An isoleucine, set between a cysteine and a proline in a loop, marks this largely nonpolar site on the target, a putative peptidase from unclassified Caudoviricetes. The binder is a nanobody (VHH) of 121 residues. All structures and outcomes here are computed predictions, with nothing measured in a laboratory.

Target sequence: MIPVVGPVVQNPSIRHPAVDIACIPGSEVRAMANGHGTFHWDHDMGWVFTQGNISISHLDHKGVDRFYTVGEVISACGSTGRLSAGPHVHIEGPPEVLSRF

Starting nanobody: QVQLQESGGGLVQAGGSLRLSCAASGTDFRTNIFGWYRQAPGKEREFVAAIDSNGRTGYADSVKGRFTISRDNAKNTVYLQMNSLKPEDTAVYYCAVADVSGGRGYYDVYWGQGTQVTVSS

Numbering is sequential along each chain and follows no antibody scheme. Initially, binder Ile33 and Tyr37 lie against target Ile24, CDR2 meets target Val5 and Gly6, and CDR3 covers the target loop from Ala85 to Pro87. Each variant is made from, and compared with, the baseline, meaning the best design so far.

The first variant combines Gly35Phe in CDR1 with Asp52Ser in CDR2. The glycine grazes target Ile24, and the aspartate rests on target Val5 and Gly6. By the model's reckoning, this variant is a weaker binder than the baseline, and it is discarded. No reliable pose emerges, and either mutation could be responsible.

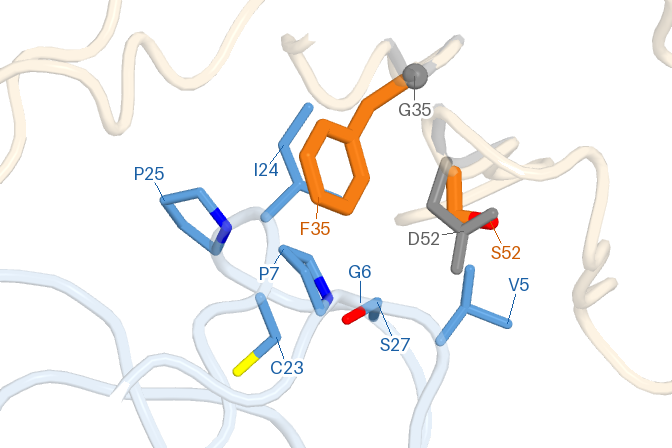
Gly35Phe and Asp52Ser overlaid on the earlier pose, with old side chains gray, new ones orange, and target residues, including Val5, Gly6 and Ile24, blue. The close-ups each come from a single predicted structure, whose polar contacts are dashed; only those that persist from model to model count as bonds in the text.

Gly35Asp alters only the glycine beside target Ile24. Basically, it pushes predicted binding sharply downward, so glycine stays. The model cannot place the nanobody with confidence, perhaps because a carboxylate is hard to accommodate so near a nonpolar side chain.

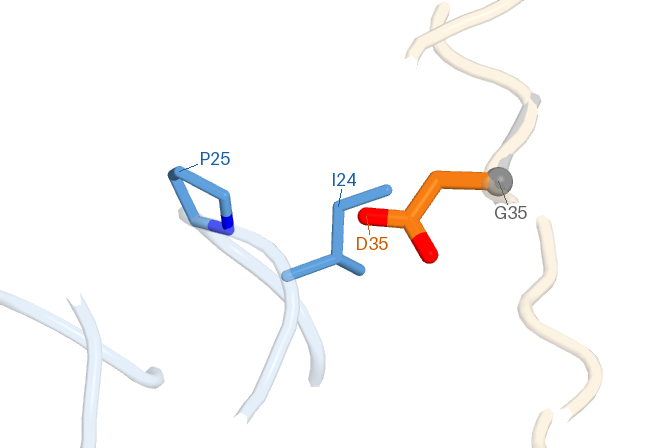
Gly35Asp overlaid on the earlier pose, near target Ile24 and Pro25.

Tyr106Arg replaces a CDR3 ring that leans on target Ala85. According to the structural model, it increases binding to the target, and the variant becomes the baseline. The arginine only brushes Ala85, so contacts do not explain the gain. A flexible, charged side chain may suit a position open to solvent.

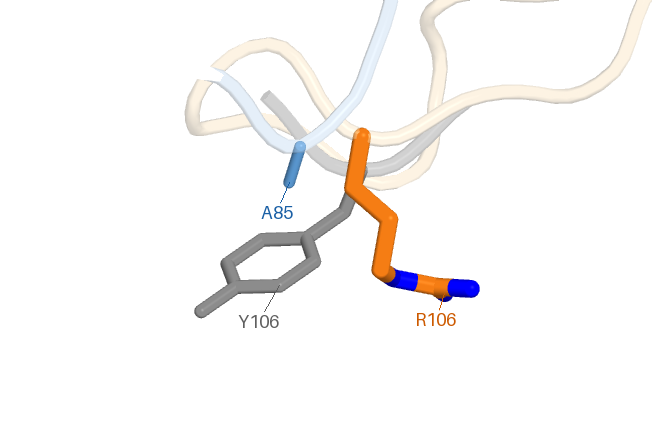
Tyr106Arg beside target Ala85.

Phe34Ile changes a CDR1 residue in marginal contact with target Ile24. Scored against the baseline, its predicted binding is judged far worse, and phenylalanine is retained. No dependable pose is found. Since the ring contributes little direct contact, it may instead support CDR1 from within the nanobody.

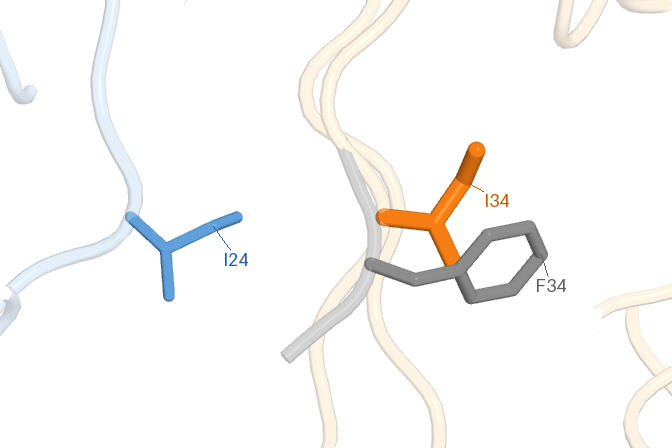
Phe34Ile beside target Ile24.

Phe34Lys is paired with Gly58Ser in CDR2, where the original residues skim target Ile24 and Val5, respectively. All told, this variant is predicted to bind more weakly, and neither mutation is kept. Its placement is uncertain. A charge at a normally inward-facing position such as 34 is a plausible cause, though the two effects are not separated.

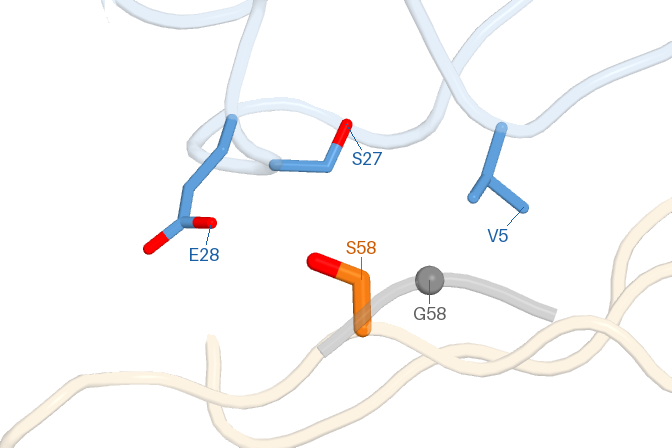
Gly58Ser with target Val5, Ser27 and Glu28.

Arg106Leu removes the arginine that lightly touches target Ala85. In terms of modelled binding, it makes the nanobody inferior to the baseline, so arginine remains. The leucine does settle against target Ala22, Cys23 and Pro87, which shows that added contact need not help. As the earlier tyrosine also suggests, this position may prefer a more polar residue.

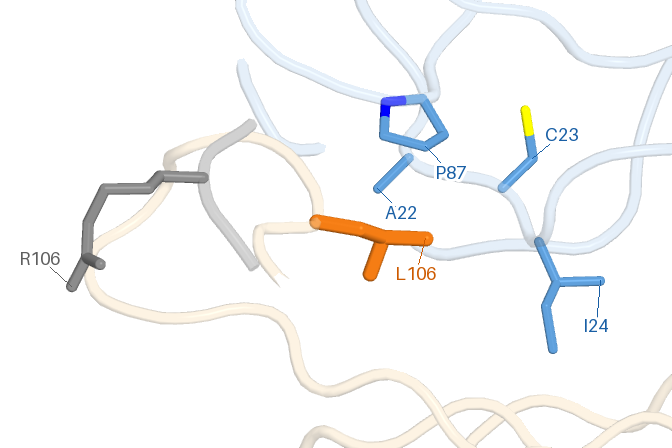
Arg106Leu near target Ala22, Cys23, Ile24 and Pro87, with the old binder overlaid on the new pose.

Val100Thr affects a CDR3 valine that, in the current baseline, sits against target Val9 and Ala22. By the model's reckoning, the variant is a weaker binder, and it is dropped. Threonine keeps only a faint contact with Ala22, although the backbone of binder Asp61 gains a hydrogen bond to target Glu28. With size nearly unchanged, the likely cost is a hydroxyl replacing a methyl on a nonpolar patch.

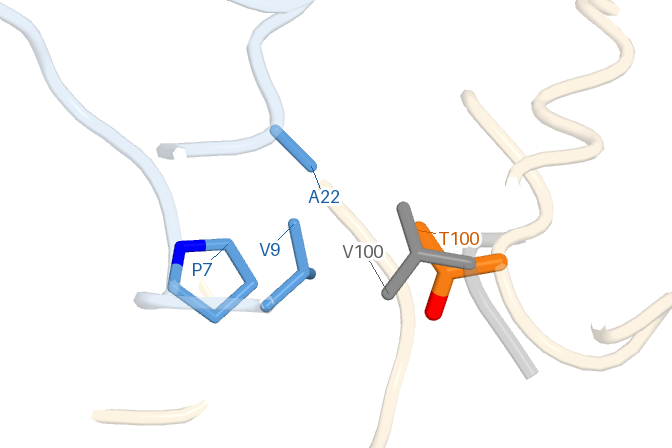
Val100Thr with target Pro7, Val9 and Ala22.

Gly58Tyr introduces an aromatic ring where glycine just reaches target Val5. It pushes computed binding steeply downward and is not adopted. The model finds no convincing pose, possibly because there is too little room for the ring.

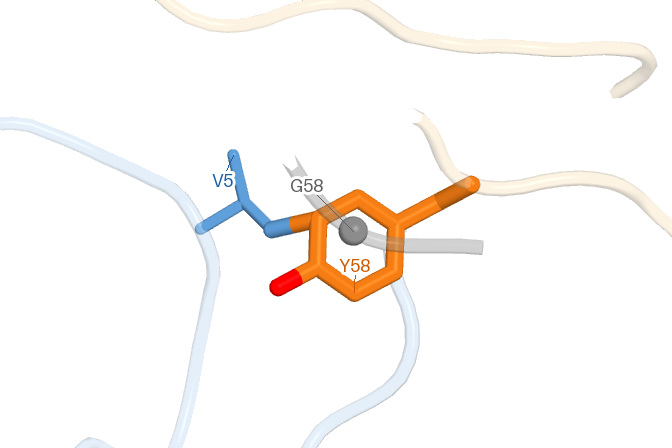
Gly58Tyr beside target Val5.

Gly58Leu puts an aliphatic side chain at the same spot by target Val5. According to the structural model, it greatly decreases binding, leaving the baseline as it is. The pose is again unresolved. Similar results for leucine and tyrosine point to bulk as the problem.

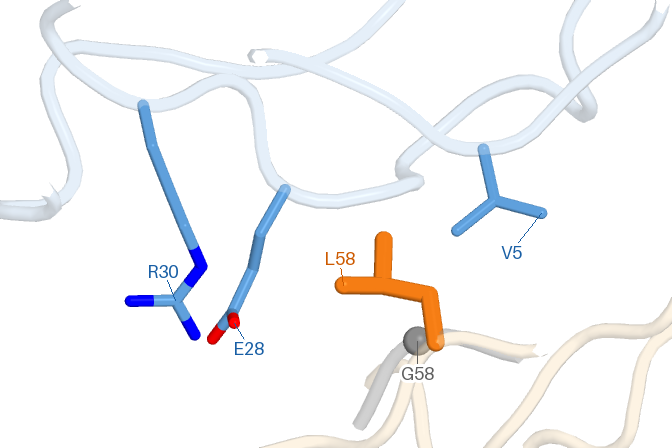
Gly58Leu with target Val5, Glu28 and Arg30.

Gly35Ala adds just a methyl group to the glycine bordering target Ile24. Scored against the baseline, its predicted binding is judged much worse, and it is rejected. Like the phenylalanine and aspartate variants, it yields no trustworthy pose. Position 35 seems to need glycine, whether for close approach or for backbone freedom.

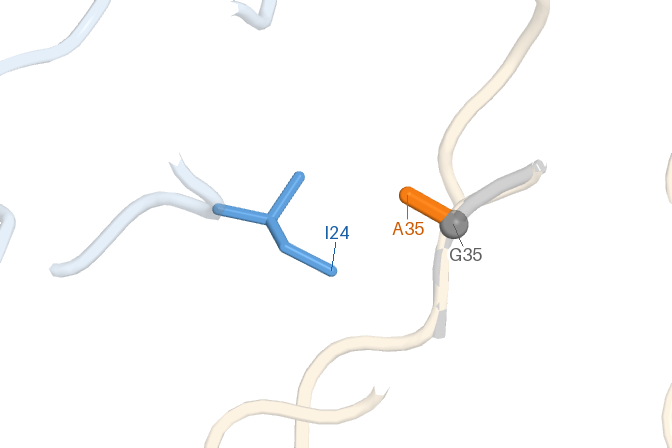
Gly35Ala overlaid on the earlier pose, near target Ile24.

Val109Leu lengthens a CDR3 side chain resting on target Pro25. All told, the variant is expected to bind more strongly, and it becomes the baseline. Leucine spans both Ile24 and Pro25, probably filling out the nonpolar interface. Elsewhere, binder Phe47 reaches target Ile24, binder Arg104 forms a salt bridge with target Asp20, and the backbone of binder Asp61 hydrogen-bonds to target Glu28, while binder Tyr107 loses its packing against target Ala22.

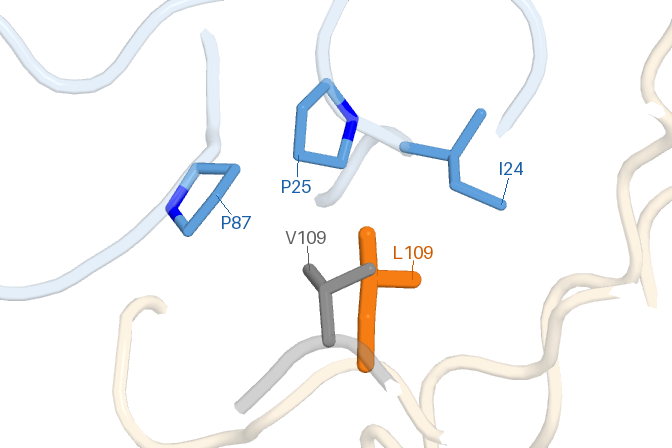
Val109Leu with target Ile24, Pro25 and Pro87.

Gly58Ser returns, now with Ala98Val in CDR3. The glycine scarcely meets target Val5, and the alanine has no persistent target contact. In terms of predicted binding, the pair makes the nanobody superior to the baseline, and both are carried forward. Ser58 lies against Val5 and hydrogen-bonds to the backbone of target Glu28, while Val98 meets target Ile24 and Pro87. Both may fill small gaps, but neither can be credited alone.

The pose also shifts. Binder Ala50 and Arg56 now pack against target Ile24 and Val5, respectively, and binder Lys64 forms a salt bridge with target Glu28. Binder Asp61 gives up its hydrogen bond to Glu28 and its salt bridge with target Arg30, and binder Val100 comes away from target Ala22.

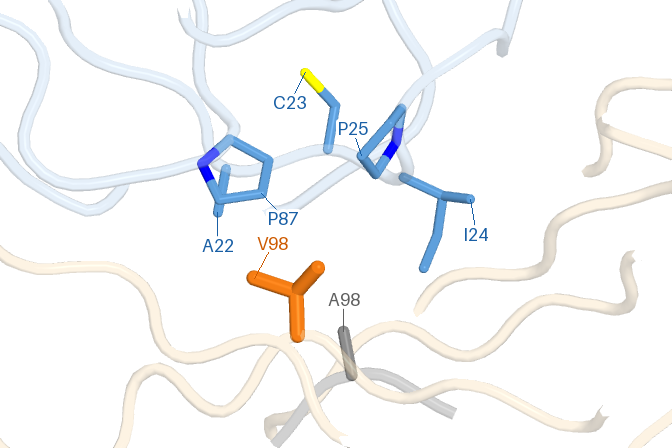
Ala98Val with target Ala22 through Pro25, and Pro87.

Ser53Pro alters a CDR2 residue that makes no lasting contact with the target. By the model's reckoning, this variant is a stronger binder, and it takes over as baseline. The new proline nestles against target Pro7, adding nonpolar contact and perhaps stiffening the binder loop.

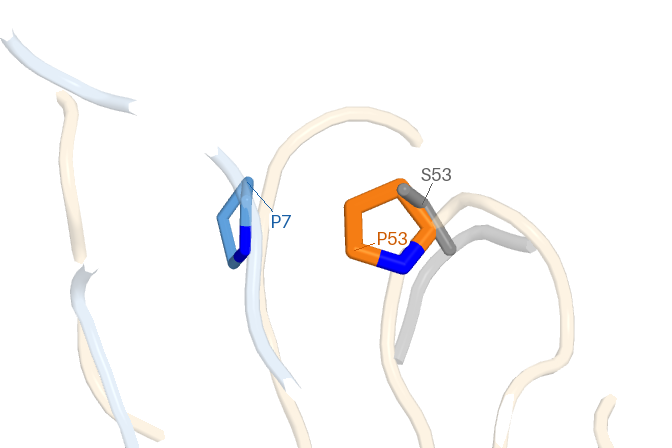
Ser53Pro beside target Pro7.

Gly105Tyr places a ring at a CDR3 position that grazes target Ala85. Basically, it moves predicted binding neither way, and glycine is kept. Tyrosine touches Ala85 just as lightly, suggesting that its ring points away from the interface.

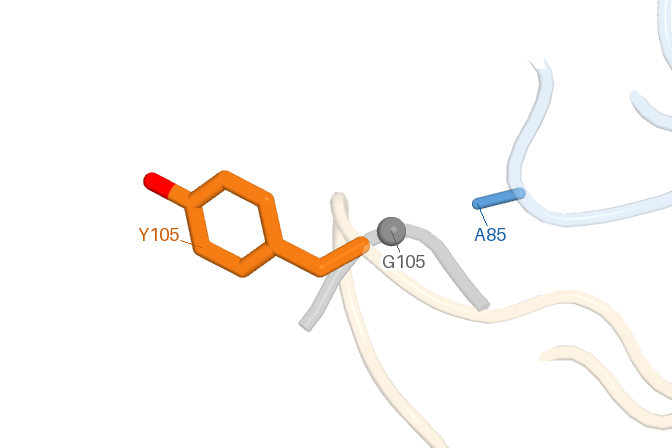
Gly105Tyr beside target Ala85.

Tyr59Trp in CDR2 comes with Tyr107His in CDR3. Tyr59 brushes target Glu28, whereas Tyr107 lies against target Val9, Gly86, Pro87 and His88. According to the structural model, the pair decreases binding, so both tyrosines stay. Trp59 remains peripheral. His107 gains a backbone-to-backbone hydrogen bond with target Ala85 but loses Pro87. That lost packing may explain the decline, although neither mutation is tested alone.

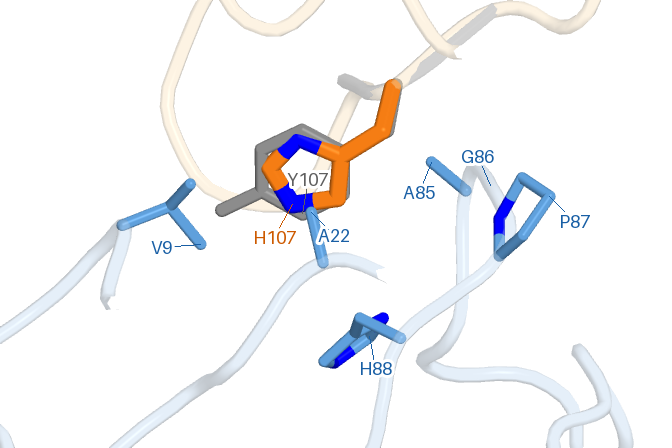
Tyr107His with target Val9, Ala22 and Ala85 through His88.

Thr31Ile changes a CDR1 residue at the fringe of target Pro7. Scored against the baseline, its predicted binding is judged about equivalent, and threonine remains. Isoleucine makes the same glancing contact, so its extra nonpolar surface apparently goes unused.

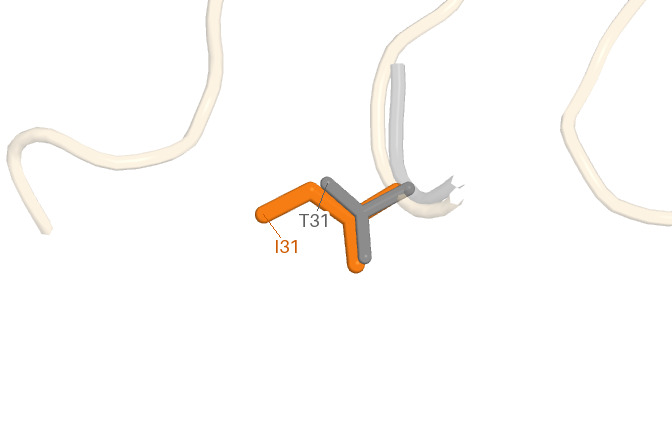
Thr31Ile, with no target residue near enough to be drawn.

Phe34Leu and Gly105Leu replace residues that skim target Ile24 and Ala85, respectively. All told, the variant is predicted to bind more weakly and is set aside. Leu34 still only grazes Ile24, and Leu105 brushes target Gln10, Asp20 and Ala85. Because position 105 tolerates tyrosine and every variant lacking Phe34 fares worse, loss of that ring is the likelier cause.

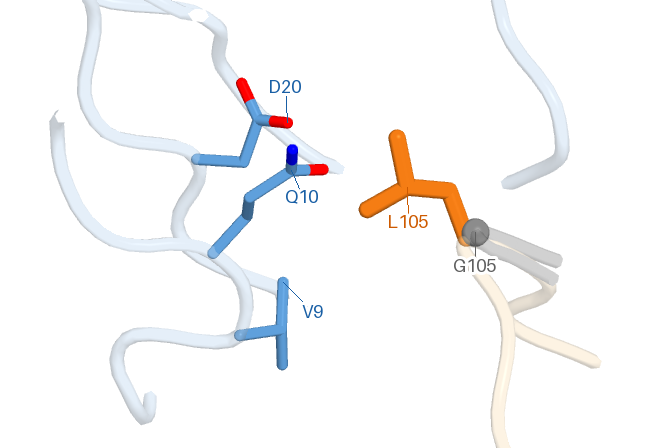
Gly105Leu with target Val9, Gln10 and Asp20.

The best design overall carries Ser53Pro, Gly58Ser, Ala98Val, Tyr106Arg and Val109Leu. Its predicted binding is far better than that of the starting nanobody, and its interface is modelled with confidence.

Final sequence: QVQLQESGGGLVQAGGSLRLSCAASGTDFRTNIFGWYRQAPGKEREFVAAIDPNGRTSYADSVKGRFTISRDNAKNTVYLQMNSLKPEDTAVYYCAVVDVSGGRGRYDLYWGQGTQVTVSS

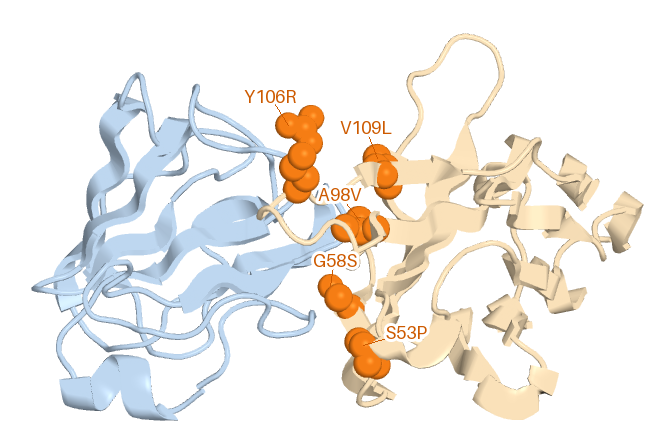
The whole final complex, with the target pale blue, the binder pale orange, and side chains that differ from the start as orange spheres.

The predictions favor a binder that surrounds target Ile24 and Pro25 with nonpolar and aromatic side chains, here Ile33, Tyr37, Phe47, Ala50, Val98 and Leu109, with Tyr37 also hydrogen-bonding to the Pro25 backbone. Beside this core, they favor valine at binder position 100 against target Val9, tyrosine at 107 against target Gly86 through His88, and proline at 53 against target Pro7. Polar residues complete the interface: binder Asp52 and Arg56 hydrogen-bond to the backbone of target Gly6, and binder Lys64 pairs with target Glu28. Arginine is preferred at binder position 106 despite making little contact.

Within the binder, the predictions also favor keeping Phe34 and Gly35, along with a small residue such as serine at 58. They weigh against any side chain at 35, bulk at 58 and a hydroxyl at 100, and they show no benefit from the larger residues tried at 31 and 105.